The starting design was an antibody Fv modelled against a START-like domain from Phytophthora.

Target: MKLENEVAMLYLDSVSQFPVGSSSKVSMSIKTKRNSVHGDSVEMLSTTPLPCPVDSAAQLVWKDLTTNLSFAQCQKGRQPNSYVKNWVIILEGALENKQIKGVQFLRKYEEPNRVVIVKSGIITLPNDGLQFRDQCWMTITRSDTSPNASVVQGCGRIFLDSYGTNSGSESECFARNTAALKSLGYKLREKAQLLQNRLIDGADS

Starting design: VH: QVQLQQSRAELARPGASVKMSCKASGYNFDMDKIQWVKQRPGQALEWIGYIITDDGMTKNNQKFKDKATLTADKSSSTAYMQLSSLTSDDSAVYYCARSLMQYDYWGQGTTLTVSS VL: DIVLTQSPAILSVTPGDSVSLSCRASQSVLFLLHWYQQRSHESPRLLITYASQRASGIPSRFSGNGSGTDFTLNINSVETEDFGMYFCQQTYSVNKTFGGGTKLEIK

Backbone model:
């Protein structure tokens, strides 16, 4: 399945993912889930109230996601308000320091009362073709507490997409895949916290 | 405001052990990575290791593998470092730090003096 | 371990001068090179991360560049609060290492 098609499907699901609500508190939570469709996954939810209107908050989020860095390069996608992003990260934790590579398709959807940003990507580990899927939605809505304030709500998940080449026992492969998912969870947590911090800083300027 | 508050200065004898603390406030400690750094007077910084507070996983500089033991207690939002088999070379200021790309926070340091 | 060599060891300047501090790695660290400032009796403070990204709250007179093995910290128009020690750090390898430091002092 092409990432472009998956992003479109995730966008259609975005209404059911984020119930309309109010929140004045910065929060983030992460948990491991078992799912009959995806198996084990790491899922994260975040809420970031900002002291700026929806359009300004959306510009901050979009600029952050699409800015080129030495470890992340964006190219304009074929669809409106879309990018293809290629990145490399150093994975820490239970895995040794290893370079892993990813590709994402991301698209911004502007609606009358909110902005929705959807991403879907593939993460490839270097050794055995082991692949994980990452999916993320973000919605930017007007705050219930002020017409000049907004709330950014994020939902992200990572799950195993392809097992790759396997030369060990079944228990060794399970342990390796579980350790890899846990290490990717640490990275997801770090990226989410970093985005939240930068949004808060940017909205104050 | 993010803050890391370290325990008070320690005086110890050679061969003893000490345990230092680093108490976090103003952020979610449960989802963090706390690093430890050594600095002898007038000298450069040395990285000791880090602990991931979620599950207690650690990585240590090989030089400190048998010297420093890192732990954390989520209920008190506190990271700990125990130094064992102390020698005069262990006399230094020890810092805990939290770094997340452009965001950086350091404790005030704990001075350890090892004397005969 | 990756060795970071900082030069010069001591840099004597007058407030208002512009200076460059050097950090050379014994092998490539890609972009995973960071700069810290430490004033007397204070904890280190991050200035630059990933070779060129200013840390939160750091004035624009500080900038960094380089990649691979050769890195530079630039301070445009040194202010009196800028005097102190400057360290580079690499985080590319498992064993993180710091440079020996450059002392920036008043002439």
């Amino acid at each position: 399945m092409k990432l472009e098609n998956e992003v479109a499907m995730l966008y259609l699901d975005s209404v059911s993912q984020f119930p309309v609500g109010s929140s004045s508190k910065v929060s983030m939570s992460i948990k491991t889930k078992r799912n009959s469709v995806h198996g084990d996954s790491v899922e994260m939810l975040s809420t970031t109230p900002l002291p700026c209107p929806v359009d300004s908050a959306a510009q901050l989020v979009w600029k952050d996601l699409t800015t080129n860095l030495s470890f992340a390069q964006c190219q304009k996608g074929r669809q409106p308000n879309s990018y293809v992003k290629n990145w490399v990260i150093i994975l820490e934790g239970a895995l040794e320091n290893k370079q892993i590579k990813g590709v994402q398709f991301l698209r911004k959807y502007e609606e009358p009362n909110r902005v929705v940003i959807v991403k879907s990507g593939i993460i490839t580990l270097p050794n055995d073709g082991l692949q994980f899927r990452d999916q993320c939605w973000m919605t930017i809505t007007r705050s219930d507490t002020s017409p000049n304030a907004s709330v950014v709500q994020g939902c992200g998940r990572i799950f195993l997409d392809s097992y790759g080449t396997n030369s060990g026992s079944e228990s060794e492969c399970f342990a390796r895949n579980t350790a890899a998912l846990k290490s990717l969870g640490y990275k997801l947590r770090e990226k989410a916290q970093l985005l939240q911090n930068r949004l808060i800083d940017g909205a104050d300027s | 405001q993010v803050q890391l508050q370290q325990s008070r200065a320690e005086l110890a004898r050679p061969g003893a052990s000490v345990k230092m603390s680093c108490k976090a406030s103003g952020y979610n400690f449960d989802m963090d990575k706390i690093q430890w750094v050594k600095q002898r007077p007038g000298q450069a910084l040395e990285w000791i290791g880090y602990i991931i507070t979620d599950d207690g996983m650690t990585k240590n500089n090989q030089k400190f593998k048998d010297k420093a033991t890192l732990t954390a207690d989520k209920s008190s939002s506190t990271a700990y470092m125990q130094l064992s088999s102390l020698t005069s070379d262990d006399s230094a200021v020890y810092y805990c730090a939290r770094s997340l790309m452009q965001y950086d926070y350091w404790g005030q340091g704990t001075t350890l003096t090892v004397s005969s | 371990d990756i060795v970071l060599t900082q030069s010069p060891a001591i840099l004597s300047v007058t407030p208002g001068d512009s200076v460059s501090l050097s950090c050379r790695a014994s092998q490539s660290v890609l972009f995973l090179l960071h700069w810290y400032q430490q004033r007397s009796h204070e904890s280190p403070r991050l200035l630059i991360t990933y070779a060129s990204q200013r840390a939160s709250g750091i004035p624009s007179r500080f900038s960094g560049n380089g990649s691979g093995t050769d890195f530079t910290l630039n301070i445009n128009s040194v202010e009196t609060e800028d005097f102190g020690m400057y360290f580079c750090q690499q985080t590319y390898s498992v064993n993180k290492t710091f440079g020996g430091g450059t002392k920036l002092e008043i002439k």

Numbering is sequential along each chain. Binder residues carry VH or VL, and all others belong to the target. Every structure and effect described here was derived from prediction rather than experiment.

The heavy chain lay along a target helix, with VH Ile52 against Tyr186 and CDR-H3 around Leu194. Salt bridges joined VH Lys33 to Glu92 and Glu190, VH Asp54 to Arg189, and VH Asp55 to Lys182. The light chain covered Phe71 and Ile90.

The first variant made the change VH Y103S. The tyrosine had packed against Leu194, Asn197, Arg198 and Asp201, with hydrogen bonds to Asp201 and the Arg198 backbone. The change was predicted to weaken binding greatly, and no reliable pose emerged. Serine keeps a hydroxyl but probably lacks the reach and surface to replace the ring.

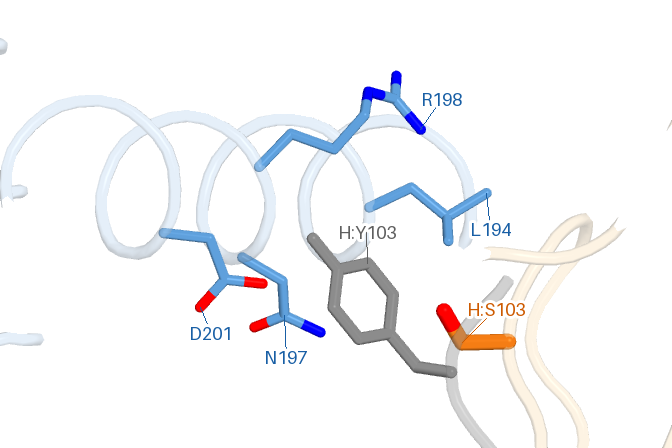
VH Y103S beside Leu194, Asn197, Arg198 and Asp201, with the old side chain gray, the new one orange and target residues blue. Throughout, dashed lines are the polar contacts of just the one model drawn; some don't hold up in repeat predictions, and the text doesn't count them.

Next came VH D55L, VH L100F and VL F31Y. The aspartate had bonded to Lys182 and Tyr186, the leucine had rested on Glu190, Gln193 and Leu194, and the phenylalanine on Phe71. The calculation strongly disfavored this variant and could not place it confidently. Lost charge pairing or crowding at the helix could each be responsible.

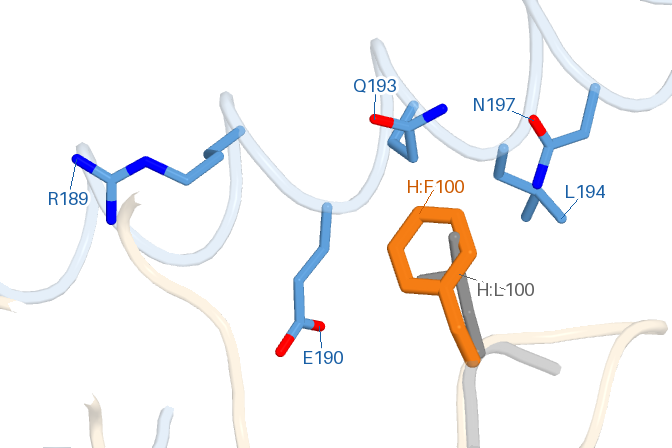
VH L100F laid onto the earlier pose, near Glu190, Gln193 and Leu194.

VH I52V and VH D54Q altered the residues touching Tyr186 and Arg189, respectively. This pair was predicted to bind far worse, with no dependable pose. Valine offers less packing surface and glutamine cannot form a salt bridge, so either may have mattered.

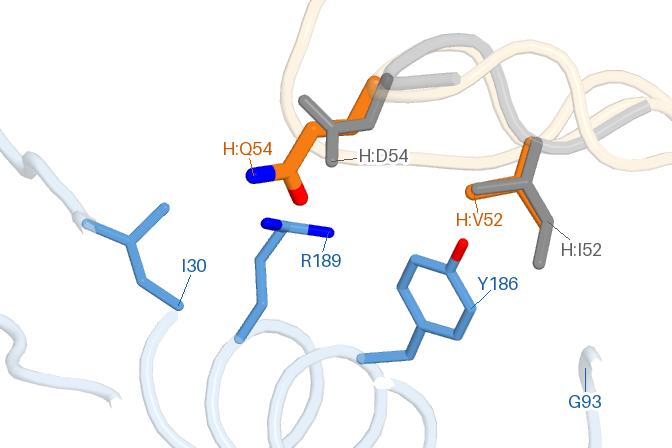
VH I52V and VH D54Q laid onto the earlier pose, near Tyr186 and Arg189.

VH M31W replaced a methionine lying on Met28, Ile30 and Arg189, while VH S99Q and VL S52N changed serines without steady contacts. The modelled interface improved, and all three were carried forward. The tryptophan spread over Ile30, Lys182, Gly185, Tyr186 and Arg189, and the backbone at VH Asn28 and VH Asp30 bonded to Arg189. VH Gln102 left Arg198, and VL Phe31 left Phe71. The other new side chains made no steady contact, so the broad indole is the likeliest contributor, though it was not tested alone.

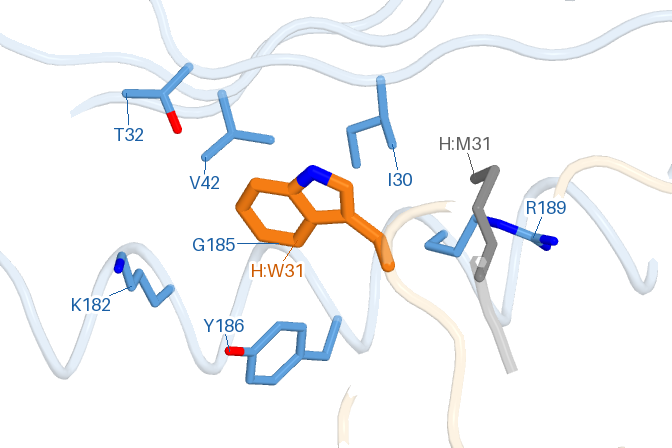
VH M31W among Ile30, Lys182, Gly185, Tyr186 and Arg189.

VH Y103K, again replacing the tyrosine beside Arg198, was combined with VH Y50S and VL L30R, whose original residues grazed Gly93 and Ile90. The result was expected to be a much weaker binder than the best design so far. Its pose was uncertain. Lysine might pair with Asp201, but it lacks the ring and brings positive charge toward Arg198.

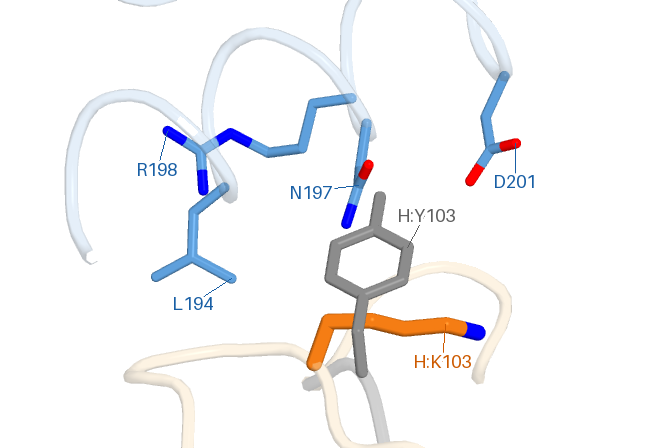
VH Y103K near Leu194, Asn197, Arg198 and Asp201.

Another variant joined VH L100F and VH Y103L, both at positions packed on the helix, to VL K96Y, where the lysine had no steady partner. Predicted binding fell sharply, leaving no trustworthy pose. Leucine cannot supply tyrosine's side-chain hydrogen bonds, although the other changes may share the blame.

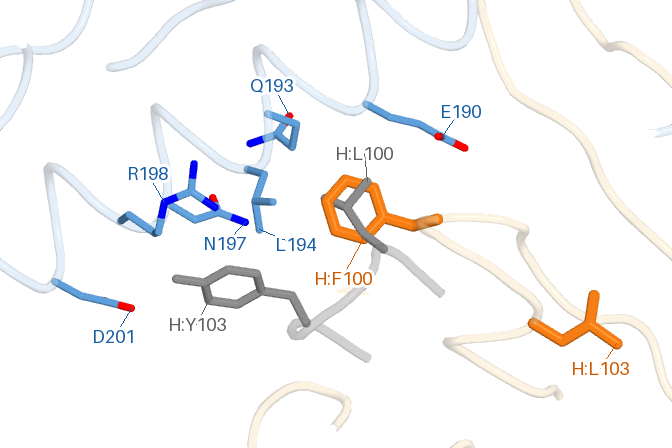
VH L100F and VH Y103L along the helix from Glu190 to Asp201.

VH D30P changed a residue whose backbone bonded to Arg189, and VH M101Q a methionine packed on Phe71 and Leu194. The calculation disfavored the pair. Glutamine kept both contacts and VL Phe31 regained Phe71, but proline lost the bond. Its restricted backbone may have reshaped the loop, or the polar amide may have suited its oily neighbours poorly.

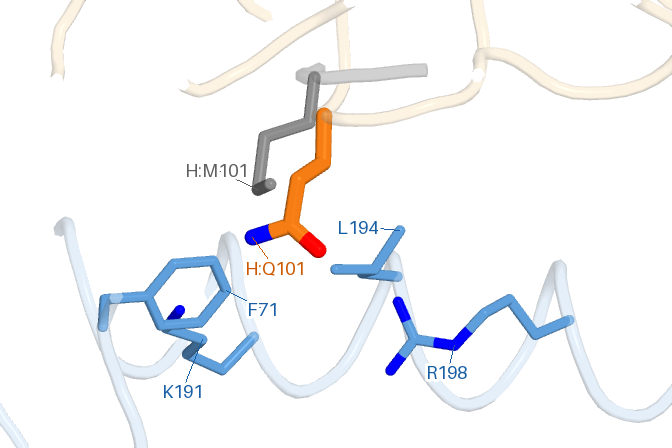
VH M101Q near Phe71 and Leu194.

VH Y103T removed the ring beside Arg198, alongside VH K59Y and VL S56H at positions just brushing Gly93 and Asp201. This variant was predicted to bind much worse and found no convincing pose. Like every other replacement for VH Tyr103, threonine lacked an aromatic surface, a plausible common cause.

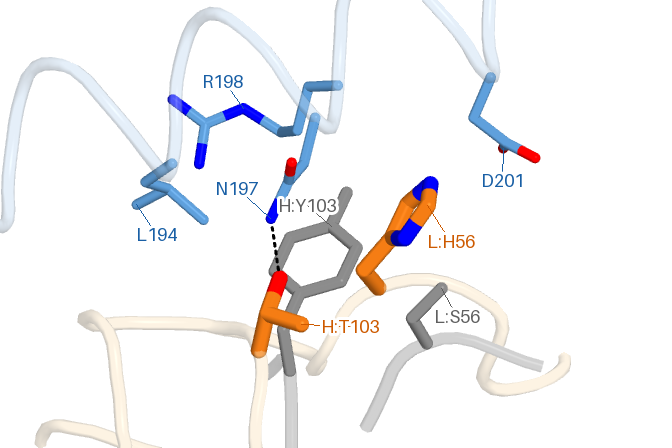
VH Y103T and VL S56H with Leu194, Asn197, Arg198 and Asp201.

VH K33F was tried alone. In the best design so far, this lysine made only glancing contact with Glu92. The change was predicted to strengthen binding and was kept. Phenylalanine packed on Glu92 and Tyr186, while VH Tyr50 bonded to Glu96, VH Asp54 paired with Lys182, and VH Met57 settled on Ala94. A ring filling the space between loop and helix apparently served better than a loosely engaged charge.

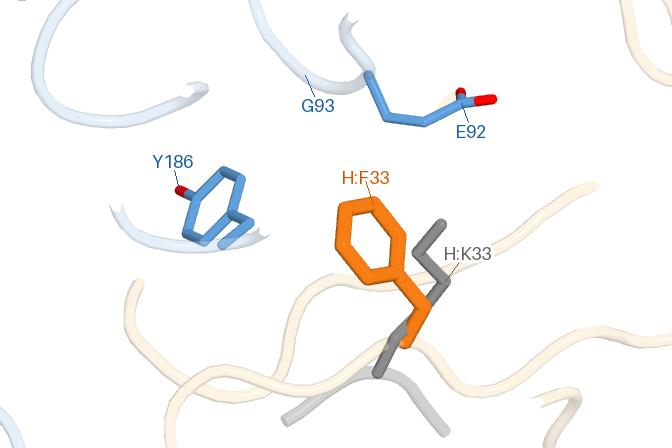
VH K33F near Glu92, Gly93 and Tyr186.

VH Y27R, VH I52V and VH L100Q followed. The tyrosine had skimmed Arg189, the isoleucine had packed on Tyr186, and the leucine on Glu190, Gln193 and Leu194. The calculation heavily disfavored them and gave no reliable pose. Reduced hydrophobic packing or repulsion from Arg189 could explain this.

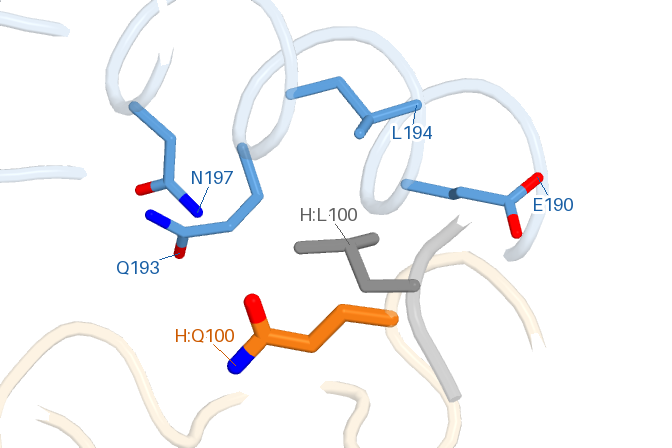
VH L100Q laid onto the earlier pose, near Glu190, Gln193 and Leu194.

VL Y50F changed a ring packed on Phe71, and VL Y92S one lightly touching Ile90 and Asn97. The modelled interface deteriorated markedly. Phenylalanine still met Phe71, and serine still grazed Asn97 but not Ile90. These small contact differences do not explain so large an effect.

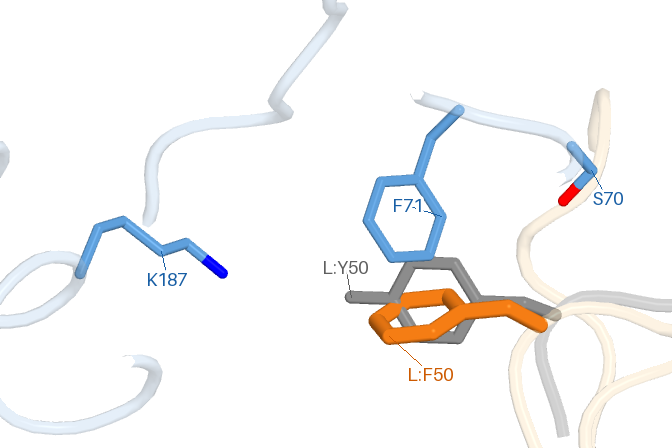
VL Y50F near Ser70, Phe71 and Lys187.

VH F33S removed the ring against Glu92 and Tyr186, and VL N52I replaced a residue without steady contact. The variant was expected to be a far weaker binder. Serine only brushed Glu92, isoleucine only brushed Ser70, and the contacts with Glu96 and Ala94 gained earlier disappeared. This fits the idea that the ring supported its neighbours.

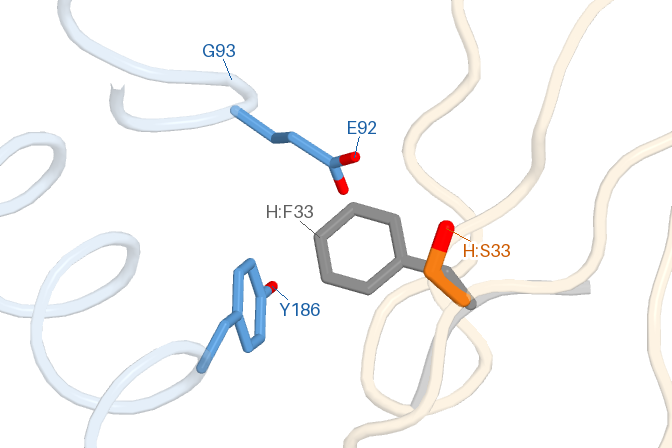
VH F33S near Glu92, Gly93 and Tyr186.

VL L32F and VL S93D changed a leucine on Ile90 and a serine at the edge of Asn97. Binding was predicted to weaken greatly. Both contacts persisted, and the light chain gained others at Ser70, but VH Tyr50 lost Glu96 and VH Asp55 lost Lys182. The larger ring may have shifted the Fv, or the aspartate may have been unwelcome near acidic Glu96.

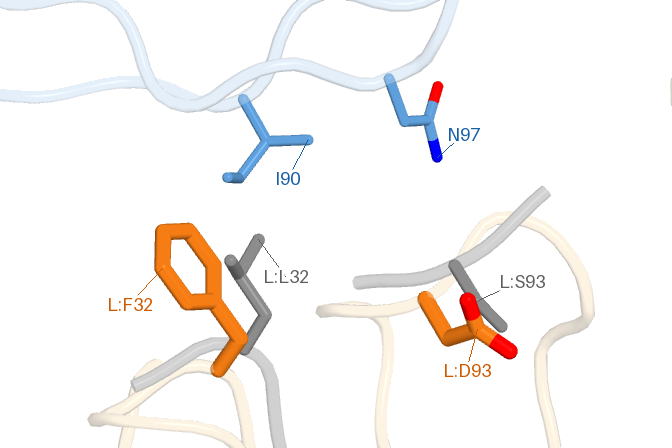
VL L32F and VL S93D beside Ile90 and Asn97.

VH M101G removed the side chain on Phe71 and Leu194, VL L32Q replaced the leucine on Ile90, and VL N95P changed a position without steady contact. The calculation favored this variant, which became the best design so far. Glycine hardly touched Leu194, glutamine still packed on Ile90, proline had no steady partner, and VH Tyr50 lost its bond to Glu96. The contacts do not explain the gain, though glycine and proline could have altered loop shape.

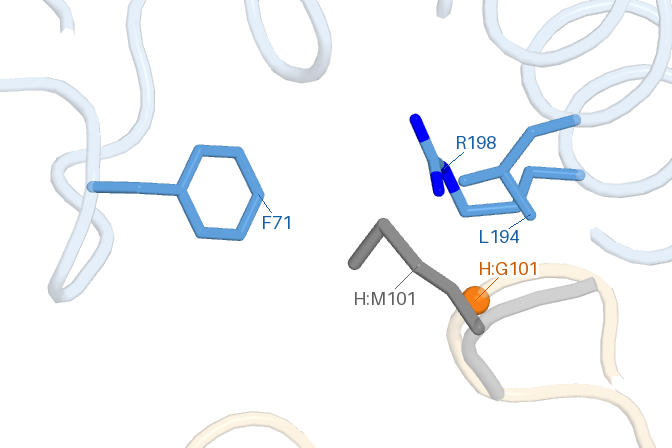
VH M101G near Phe71, Leu194 and Arg198.

VH F33Y, VL F31R and VL N52I came together. The first ring had packed on Glu92 and Tyr186, the second on Phe71 and Val88, and the asparagine had grazed Ser70. The variant was predicted to bind worse. Tyrosine kept only Tyr186, arginine merely skimmed Ser70, isoleucine had no steady contact, and VH Met57 left Ala94. Lost packing on either chain is a plausible cause.

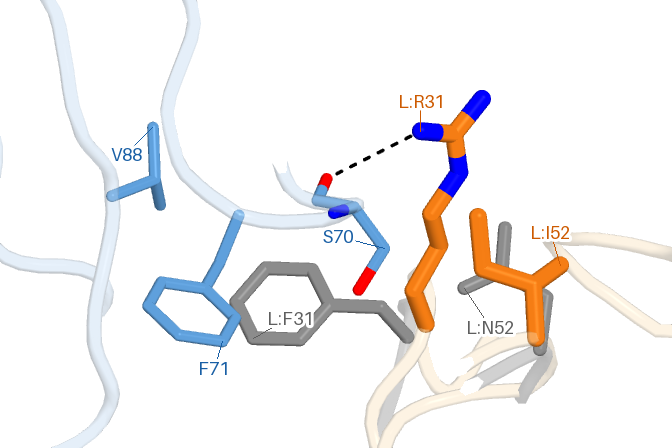
VL F31R and VL N52I near Ser70, Phe71 and Val88.

VH Q102G removed a glutamine brushing Leu194 and Arg198, while VL F31N replaced the ring on Phe71 and Val88. The modelled interface improved, and both were retained. Glycine made no steady contact, and asparagine stayed on Phe71. VH Asp32 paired with Arg189, VH Tyr50 bonded to Glu96, and VH Gln99 to Glu92, while hydrogen bonds from VH Asn28 to Met28, VH Tyr50 to Glu92 and VH Asp55 to Tyr186 were lost. Smaller side chains may have let the loops reseat.

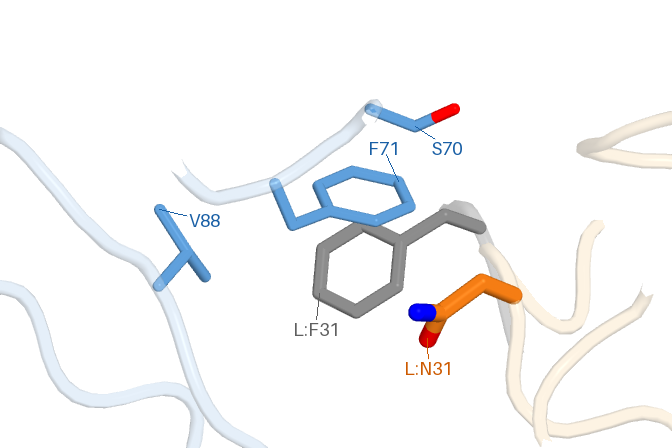
VL F31N near Ser70, Phe71 and Val88.

VH W31R, VH G101Y and VL K96R were then combined. The tryptophan had covered Ile30, Val42, Lys182, Gly185 and Tyr186, the glycine backbone had bonded to Glu190, and the lysine had paired with Glu92 and Glu96. The calculation strongly disfavored the variant. The Fv took a different pose, with VH Arg31 pairing with Asp64 but close to like-charged Arg198, VH Tyr101 on Arg189 and Gln193, and VL Arg96 pairing with Asp201. Losing the indole and adding bulk to CDR-H3 may have made the previous fit untenable.

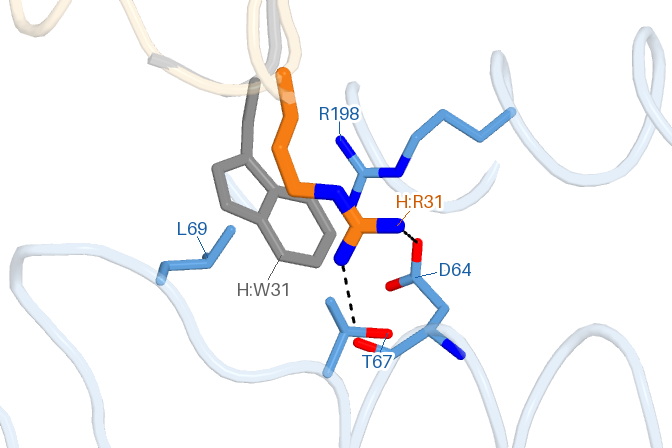
VH W31R near Asp64, Leu69 and Arg198, with the old binder laid onto the new pose.

The best design overall carried VH M31W, K33F, S99Q, M101G and Q102G, with VL F31N, L32Q, S52N and N95P. It was predicted to bind far better than the start, with a confidently modelled interface.

Final design: VH: QVQLQQSRAELARPGASVKMSCKASGYNFDWDFIQWVKQRPGQALEWIGYIITDDGMTKNNQKFKDKATLTADKSSSTAYMQLSSLTSDDSAVYYCARQLGGYDYWGQGTTLTVSS VL: DIVLTQSPAILSVTPGDSVSLSCRASQSVLNQLHWYQQRSHESPRLLITYANQRASGIPSRFSGNGSGTDFTLNINSVETEDFGMYFCQQTYSVPKTFGGGTKLEIK

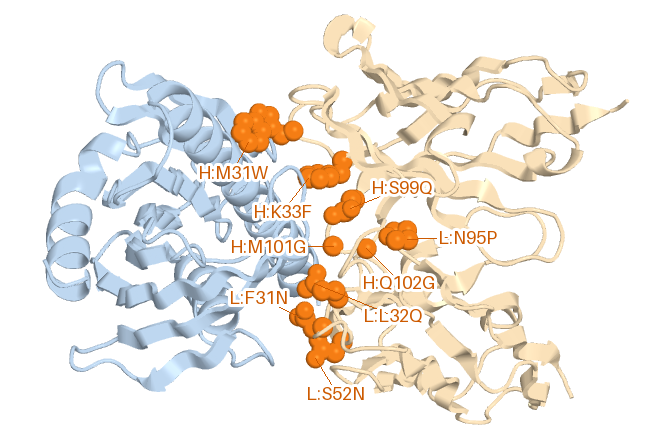
The final complex, with the target pale blue, the binder pale orange and side chains differing from the start as orange spheres.

For this target, the predictions favored hydrophobic packing along the helix: tryptophan at VH 31 over Ile30 and Gly185, phenylalanine at VH 33 and isoleucine at VH 52 against Tyr186, and leucine at VH 100 against Leu194. Of these, only the phenylalanine was isolated by a single change. Complementary charges surrounded that core, with VH Asp32 and VH Asp54 facing Arg189 and Lys182, and VL Lys96 facing Glu92 and Glu96. Glycines at VH 101 and 102 and amides at VL 31 and 32, beside Phe71 and Ile90, were favored in combinations.

The predictions argued against shrinking the VH 33 ring, placing arginine at position 31 of either chain, or replacing VL Tyr50 and VL Tyr92 together, though each came from a variant with multiple changes. They also favored keeping VH Tyr103, with the caveat that its replacements were all tested on earlier designs and it was no longer among the final interface's main contacts.